# A helical minibinder against anaerobic nitrite reductase HB2

Target, anaerobic nitrite reductase HB2 from flowering plants (Mesangiospermae): MGFTDKQEALVRDSWEFMKQDIPQLSLRFFSLILEIAPVAKNMFSFLKDSDELPENNPKLRAHAVKVFKMTCESAIQLREKGEVVVGETTLKYLGSIHLQKRVADPHFEVVKEALLRTVKEATGNKWKDEMKEAWSEAYDQLASAIKAEMHAEAAA

Starting binder, 86 residues: SQEEKTRELLRMIAILLNMFLVLIEMYEMAEELREMIRQAEDPEEREELEEALEELEEEIEEMEEIFDEAFEEYEALFNAFARESQ

Predicted starting complex, target first:
């Protein structure tokens, strides 16, 4: 079952509307990730109220803007898979990840939930089952394509 | 080709998402260290914690530079992809 013309129009039209408020929506997206993610819920119990909490960090907030735009735009425009060609740029970044933690499927679901709740808040009365399904399908296709590419890379 | 750009974009998206989540964890760890330093009463313990925080802050700076560079490359590829798709 593919992505219908109606679903594509719903996502594209709502994204065009949402682009007018990307800074605010990106911060909502970031806040929702922190609320949903197990890491954020496991913040150390000995931390007292701090003005330097991660949600207030200006660099993380700037990254959230970039990640929110990337996720939305790629979900809208990247739907086809192709043959694997490893670029020199991709290889250099893979070697620099210090925590050695793989991107896990649960992390994609955190991003999905945060994304859908952000779009719901942004679209208000326009948020209906049809729009929810359109955005969910767009994200699911993106996440599936990413997972397939990462699995093909590991098998090679 | 368009397929080639799509695959490279997908890999870069995965990397950038992972780095963003890792950076969140690193900043949370840095804040924990700062609180531990504020509460430390033993000067040797405080100095050890301060050294750990400095090391972590250096790692954060490195990850920030890598993220920014990777995002610029992602943006260039995505814009090229979007032009060819229209």
């Amino acid at each position: 079952m593919g992505f219908t013309d109606k679903q594509e129009a719903l996502v594209r039209d709502s994204w065009e509307f949402m682009k007018q408020d990307i800074p605010q929506l990106s911060l909502r997206f970031f806040s929702l990730i922190l609320e949903i993610a197990p890491v954020a819920k496991n913040m150390f119990s000995f931390l007292k109220d701090s003005d330097e909490l991660p949600e207030n960090n200006p660099k993380l907030r700037a990254h959230a803007v970039k990640v929110f735009k990337m996720t939305c735009e790629s979900a809208i425009q990247l739907r086809e898979k192709g043959e694997v060609v490893v670029g020199e740029t991709t290889l250099k970044y893979l070697g620099s990840i210090h925590l050695q933690k793989r991107v896990a499927d649960p992390h994609f679901e955190v991003v999905k939930e945060a994304l859908l709740r952000t779009v719901k808040e942004a679209t208000g009365n326009k948020w209906k089952d049809e729009m929810k399904e359109a955005w969910s399908e767009a994200y699911d296709q993106l996440a599936s394509a990413i997972k397939a590419e990462m699995h093909a890379e590991a098998a090679a | 080709s368009q397929e080639e750009k799509t695959r490279e974009l997908l890999r870069m998206i995965a990397i950038l998402l992972n780095m963003f989540l890792v950076l969140i964890e690193m900043y949370e760890m840095a804040e924990e260290l700062r609180e531990m330093i504020r509460q430390a009463e033993d000067p040797e313990e405080r100095e050890e914690l301060e050294e750990a925080l400095e090391e972590l802050e250096e790692e954060i700076e490195e990850m920030e530079e890598i993220f920014d560079e990777a995002f610029e490359e992602y943006e260039a590829l995505f814009n090229a992809f979007a032009r060819e798709s229209q």

The site is mostly helical, with nonpolar target residues such as F30, V67 and M70 alongside charged ones such as E52, K59, K92 and E149. The binder meets it with two helices. All structures and binding outcomes here come from computation, not from experiment. Each mutant is made from, and compared with, the best design so far, called the reference.

## The middle of helix 1

The first mutant is L21F, at a binder leucine that rests against the target's H107. Computed binding goes up, and the mutant becomes the reference. F21 keeps H107 and also reaches the target's I33, V110 and V111, so the larger ring probably fills nonpolar space that leucine leaves open.

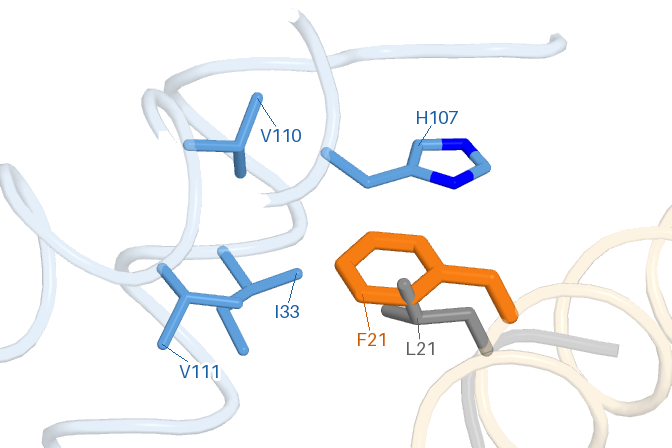
L21F beside target I33, H107, V110 and V111, with the old side chain gray, the new one orange and target residues blue. Throughout, dashed lines are the polar contacts of just the one model drawn; the text goes by what most predictions agree on, which may be fewer bonds.

E32F replaces a binder glutamate that has no steady partner on the target. The modelled interface is about as good as before, and the reference stays. F32 meets the target's F46, but contacts elsewhere both come and go, with no apparent net benefit.

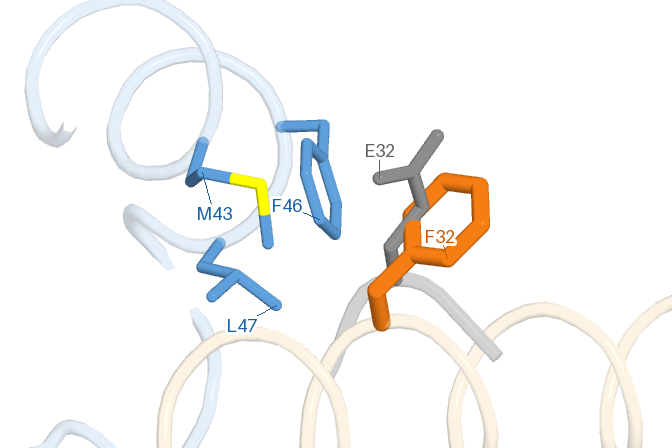
E32F with target M43, F46 and L47.

The binder's I24 nestles among the target's F30, L34 and L60. With I24T, computed binding goes down, and isoleucine is kept. Threonine only grazes those residues. Being smaller and polar, it likely leaves this greasy patch poorly filled.

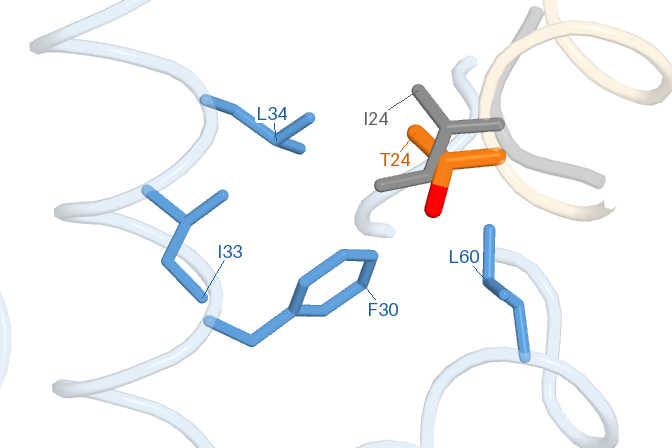
I24T with target F30, I33, L34 and L60.

## Position 9 and the face of helix 2

L9F alters an early helix 1 leucine that leans on the target's L78. The modelled interface deteriorates, so the mutation is dropped. F9 contacts the target's S74 instead, and the binder's F81 also loses L78. The rigid ring may disturb a nonpolar cluster that leucine fits well.

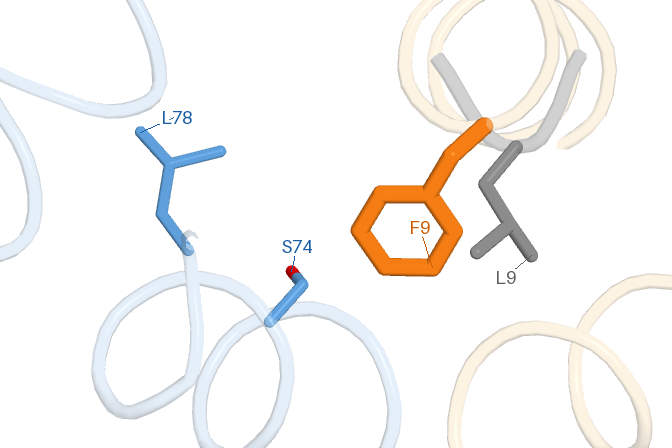
L9F with target S74 and L78.

On helix 2, E64D shortens a glutamate that, in the reference, lies against the target's K59 and forms a salt bridge with it. Computed binding goes up, making this the new reference. D64 still touches K59 but trades the salt bridge for a hydrogen bond to the target's H63, while the binder's R38 gains a salt bridge to target E52. The shorter acid may sit better beside the histidine, though the starting design's glutamate also made that hydrogen bond, so the explanation is tentative.

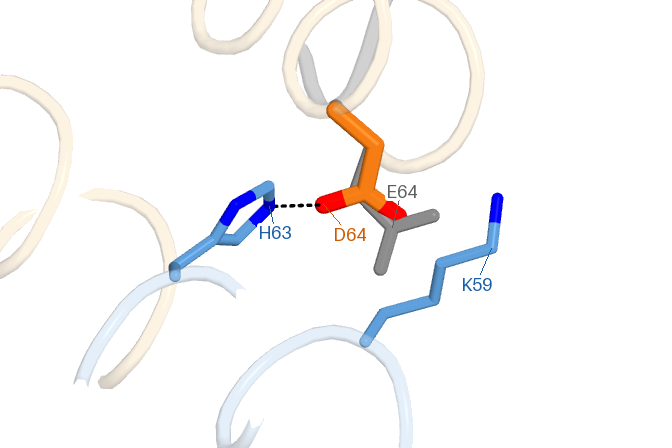
E64D with target K59 and H63.

The binder's F78 lies against the target's E73 and Q77. F78M leaves computed binding essentially level and is not adopted. Methionine contacts the target's S74, Q77 and L78, suggesting that a flexible nonpolar chain can stand in for the ring.

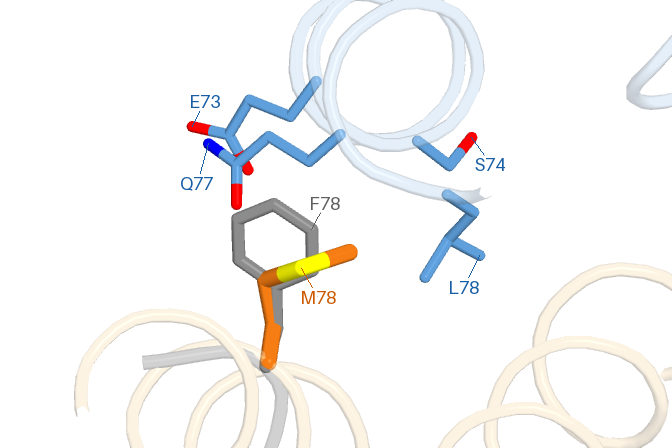
F78M with target E73, S74, Q77 and L78.

The next mutant combines M29R and Y74W. The binder's M29, on helix 1, has no steady target contact, while its Y74 touches the target's M70 and hydrogen-bonds to S74. The modelled interface improves, and both mutations enter the reference. R29 likewise has no steady partner, and W74 keeps M70 but loses the hydrogen bond. A broader ring may cover the methionine better, but neither mutation is tested alone, so neither can take the credit.

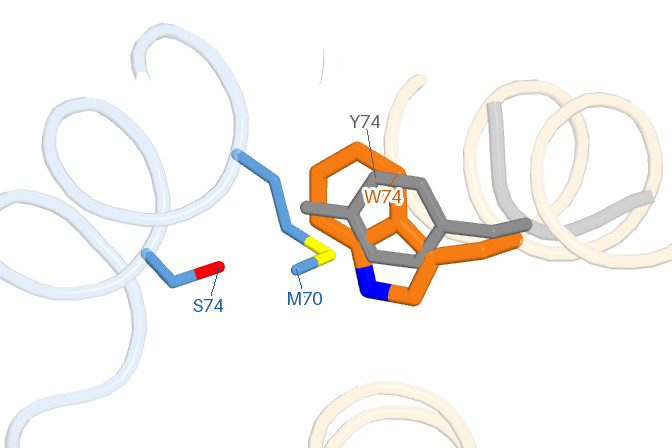
Y74W with target M70 and S74.

A82V enlarges a binder alanine that only brushes the target's Q77. Computed binding holds steady, and the reference stands. Valine makes fuller contact with Q77, but a small nonpolar touch on a polar side chain seems to be worth little.

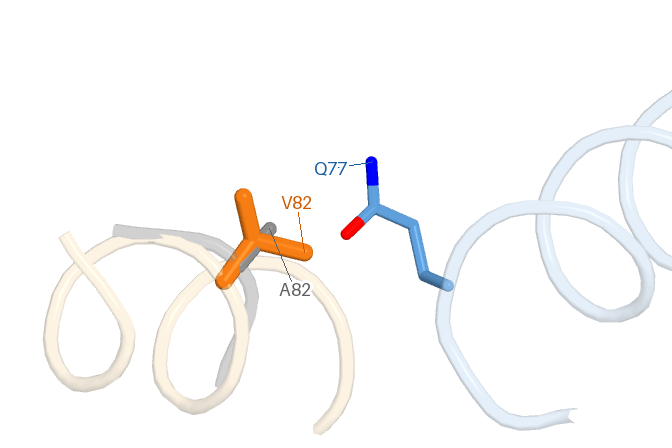
A82V with target Q77.

## Charged positions on helix 1

E28R reverses the charge of a binder residue that touches the target's V39, A40 and P54 and hydrogen-bonds to the A40 backbone. The modelled interface neither improves nor deteriorates appreciably, so glutamate stays. Arginine keeps only V39. New contacts from the binder's E8 and E73 to the target's T90 and T89 may offset the loss.

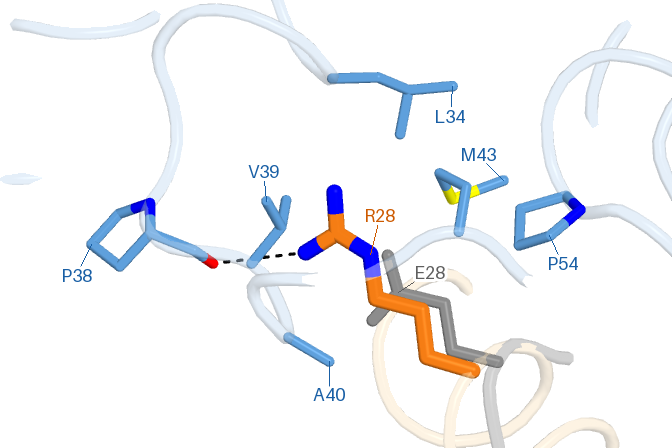
E28R with target L34, P38, V39, A40, M43 and P54.

The binder's E31 contacts the target's L47 and E52, placing like charges close together. E31G makes little difference to computed binding and is set aside. Glycine hardly reaches E52. Any relief from repulsion may be cancelled by lost contact and by glycine's poor helix propensity.

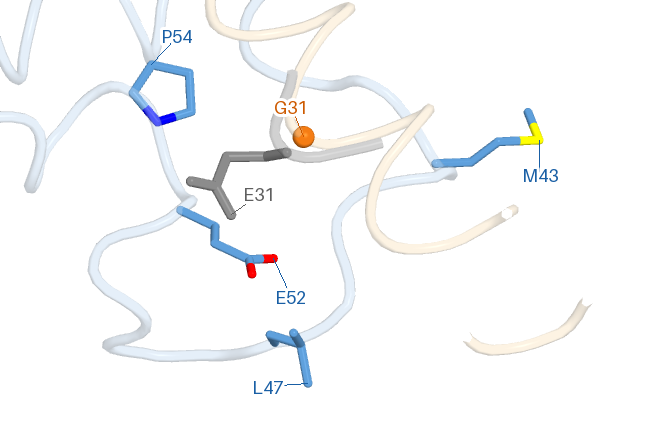
E31G with target M43, L47, E52 and P54.

R11K swaps a binder arginine that forms a salt bridge with the target's E149. Computed binding is about the same, and arginine is retained. Lysine only skims the target's T90, E149 and E153, which suggests that a steady salt bridge is dispensable here, at least while the positive charge remains.

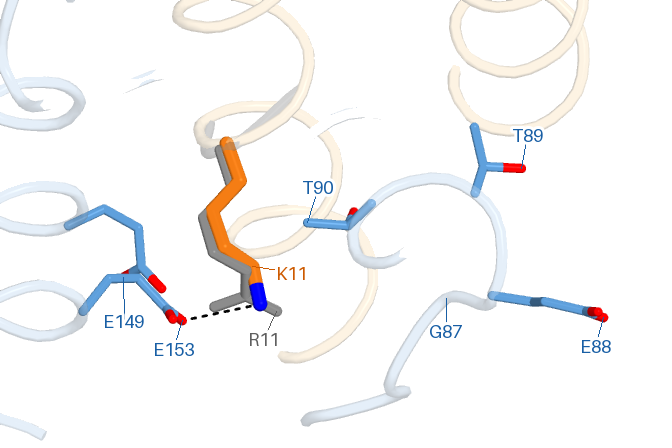
R11K with target G87, E88, T89, T90, E149 and E153.

## Around the target's F30, Y93 and F46

F20K changes a helix 1 ring that sits among the target's F30, H63, A64 and V67. Computed binding goes down sharply, and the mutation is rejected. The prediction no longer places the binder with confidence, so new contacts cannot be read. The likely cause is losing the ring and putting a charge into a largely nonpolar pocket.

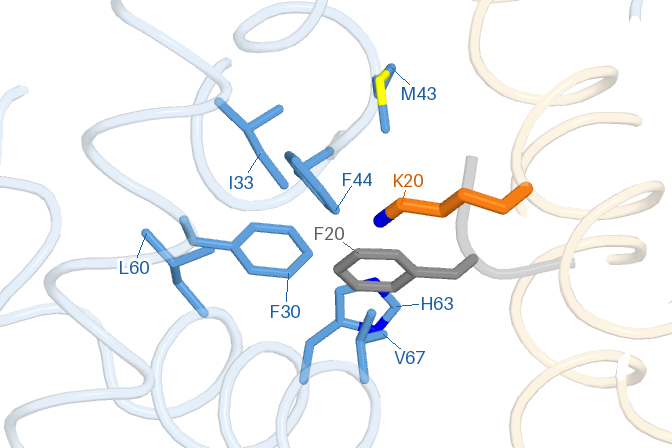
F20K with target F30, I33, M43, F44, L60, H63 and V67.

On helix 2, A70W replaces an alanine that touches the target's Y93. The modelled interface is roughly unchanged, as the reference remains A70. Tryptophan finds no steady target partner, so its bulk apparently adds nothing, and the alanine's contact seems expendable.

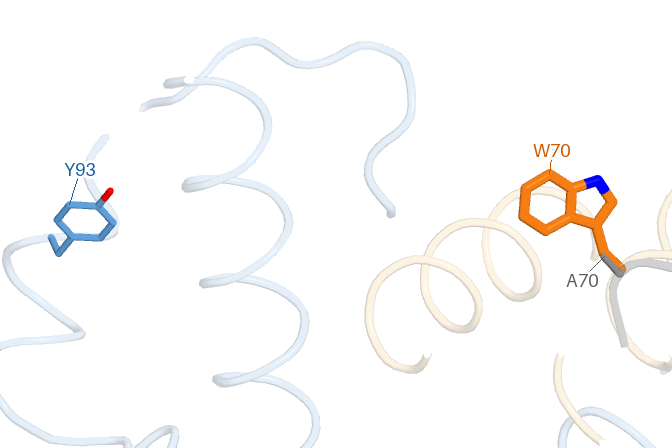
A70W with target Y93.

The binder's E73 forms a salt bridge with the target's K92, and both touches and hydrogen-bonds to Y93. With E73K, computed binding scarcely moves, and the mutation is not carried forward. Lysine keeps both Y93 interactions but puts positive charge near K92. The original pairing may be worth little, or a new salt bridge between binder R11 and target E153 may compensate.

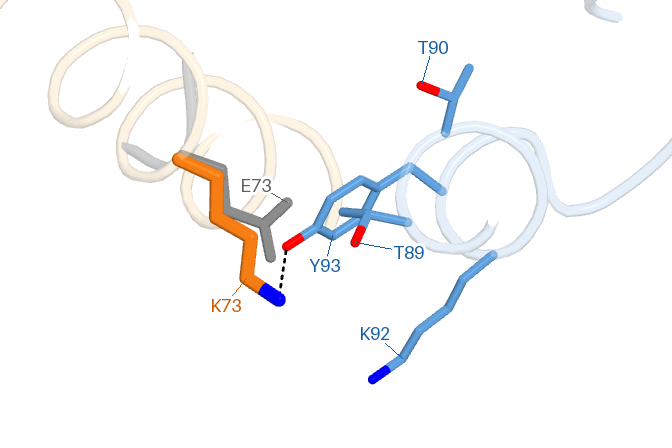
E73K with target T89, T90, K92 and Y93.

E32Y and M63V come together in one mutant. In the reference, the binder's E32 just grazes the target's M43, and its M63 has no steady target contact. The modelled interface remains comparable, and neither mutation is kept. Y32 rests on the target's M43 and F46, while V63 also lacks a steady partner. As with E32F, a ring here adds contact without evident benefit, although the paired mutation could mask an effect.

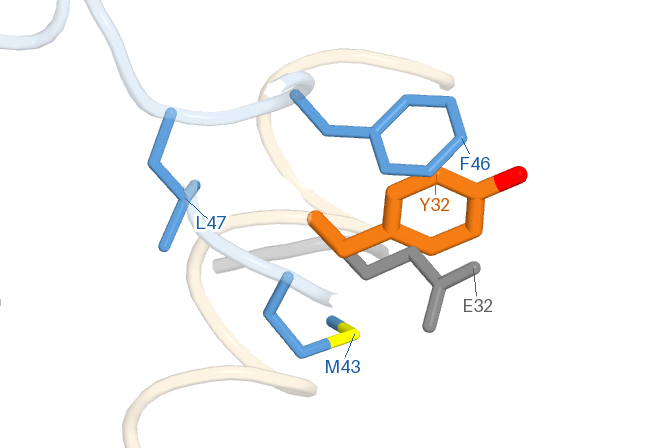
E32Y with target M43, F46 and L47.

## What this target wants from a binder

The best design carries L21F, M29R, E64D and Y74W. Its modelled interface is confidently placed and greatly improved over the start.

Final binder: SQEEKTRELLRMIAILLNMFFVLIEMYERAEELREMIRQAEDPEEREELEEALEELEEEIEEMDEIFDEAFEEWEALFNAFARESQ

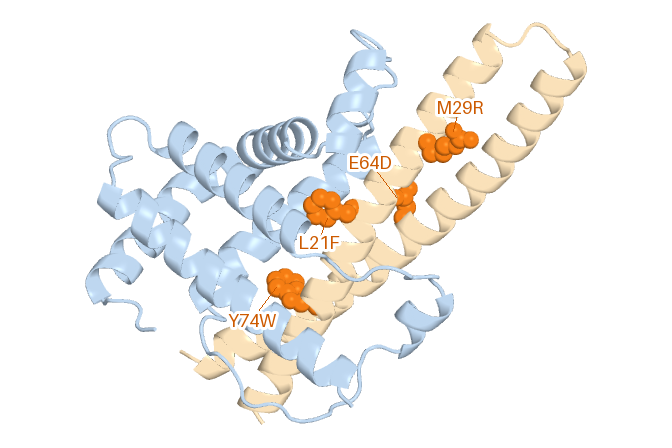
The whole final complex, with the target pale blue, the binder pale orange and side chains that differ from the start as orange spheres.

The predictions favor a nonpolar core on binder helix 1: phenylalanine at 20 against the target's F30 and V67, phenylalanine at 21 reaching I33, H107, V110 and V111, and isoleucine at 24 against F30 and L34. They also favor leucine at binder position 9, beside the target's L78. On helix 2, they prefer aspartate to glutamate at 64, next to the target's K59 and H63. Tryptophan at 74, against the target's M70, is supported only together with arginine at 29.

The changes to avoid, by the same predictions, are lysine at binder position 20 above all, threonine at 24 and phenylalanine at 9. The substitutions tried at binder positions 11, 28, 31, 32, 70, 73, 78 and 82 leave computed binding about level, even when they reverse a charge or add a contact. Fitting the target's nonpolar pockets appears to matter more than adding contacts around them.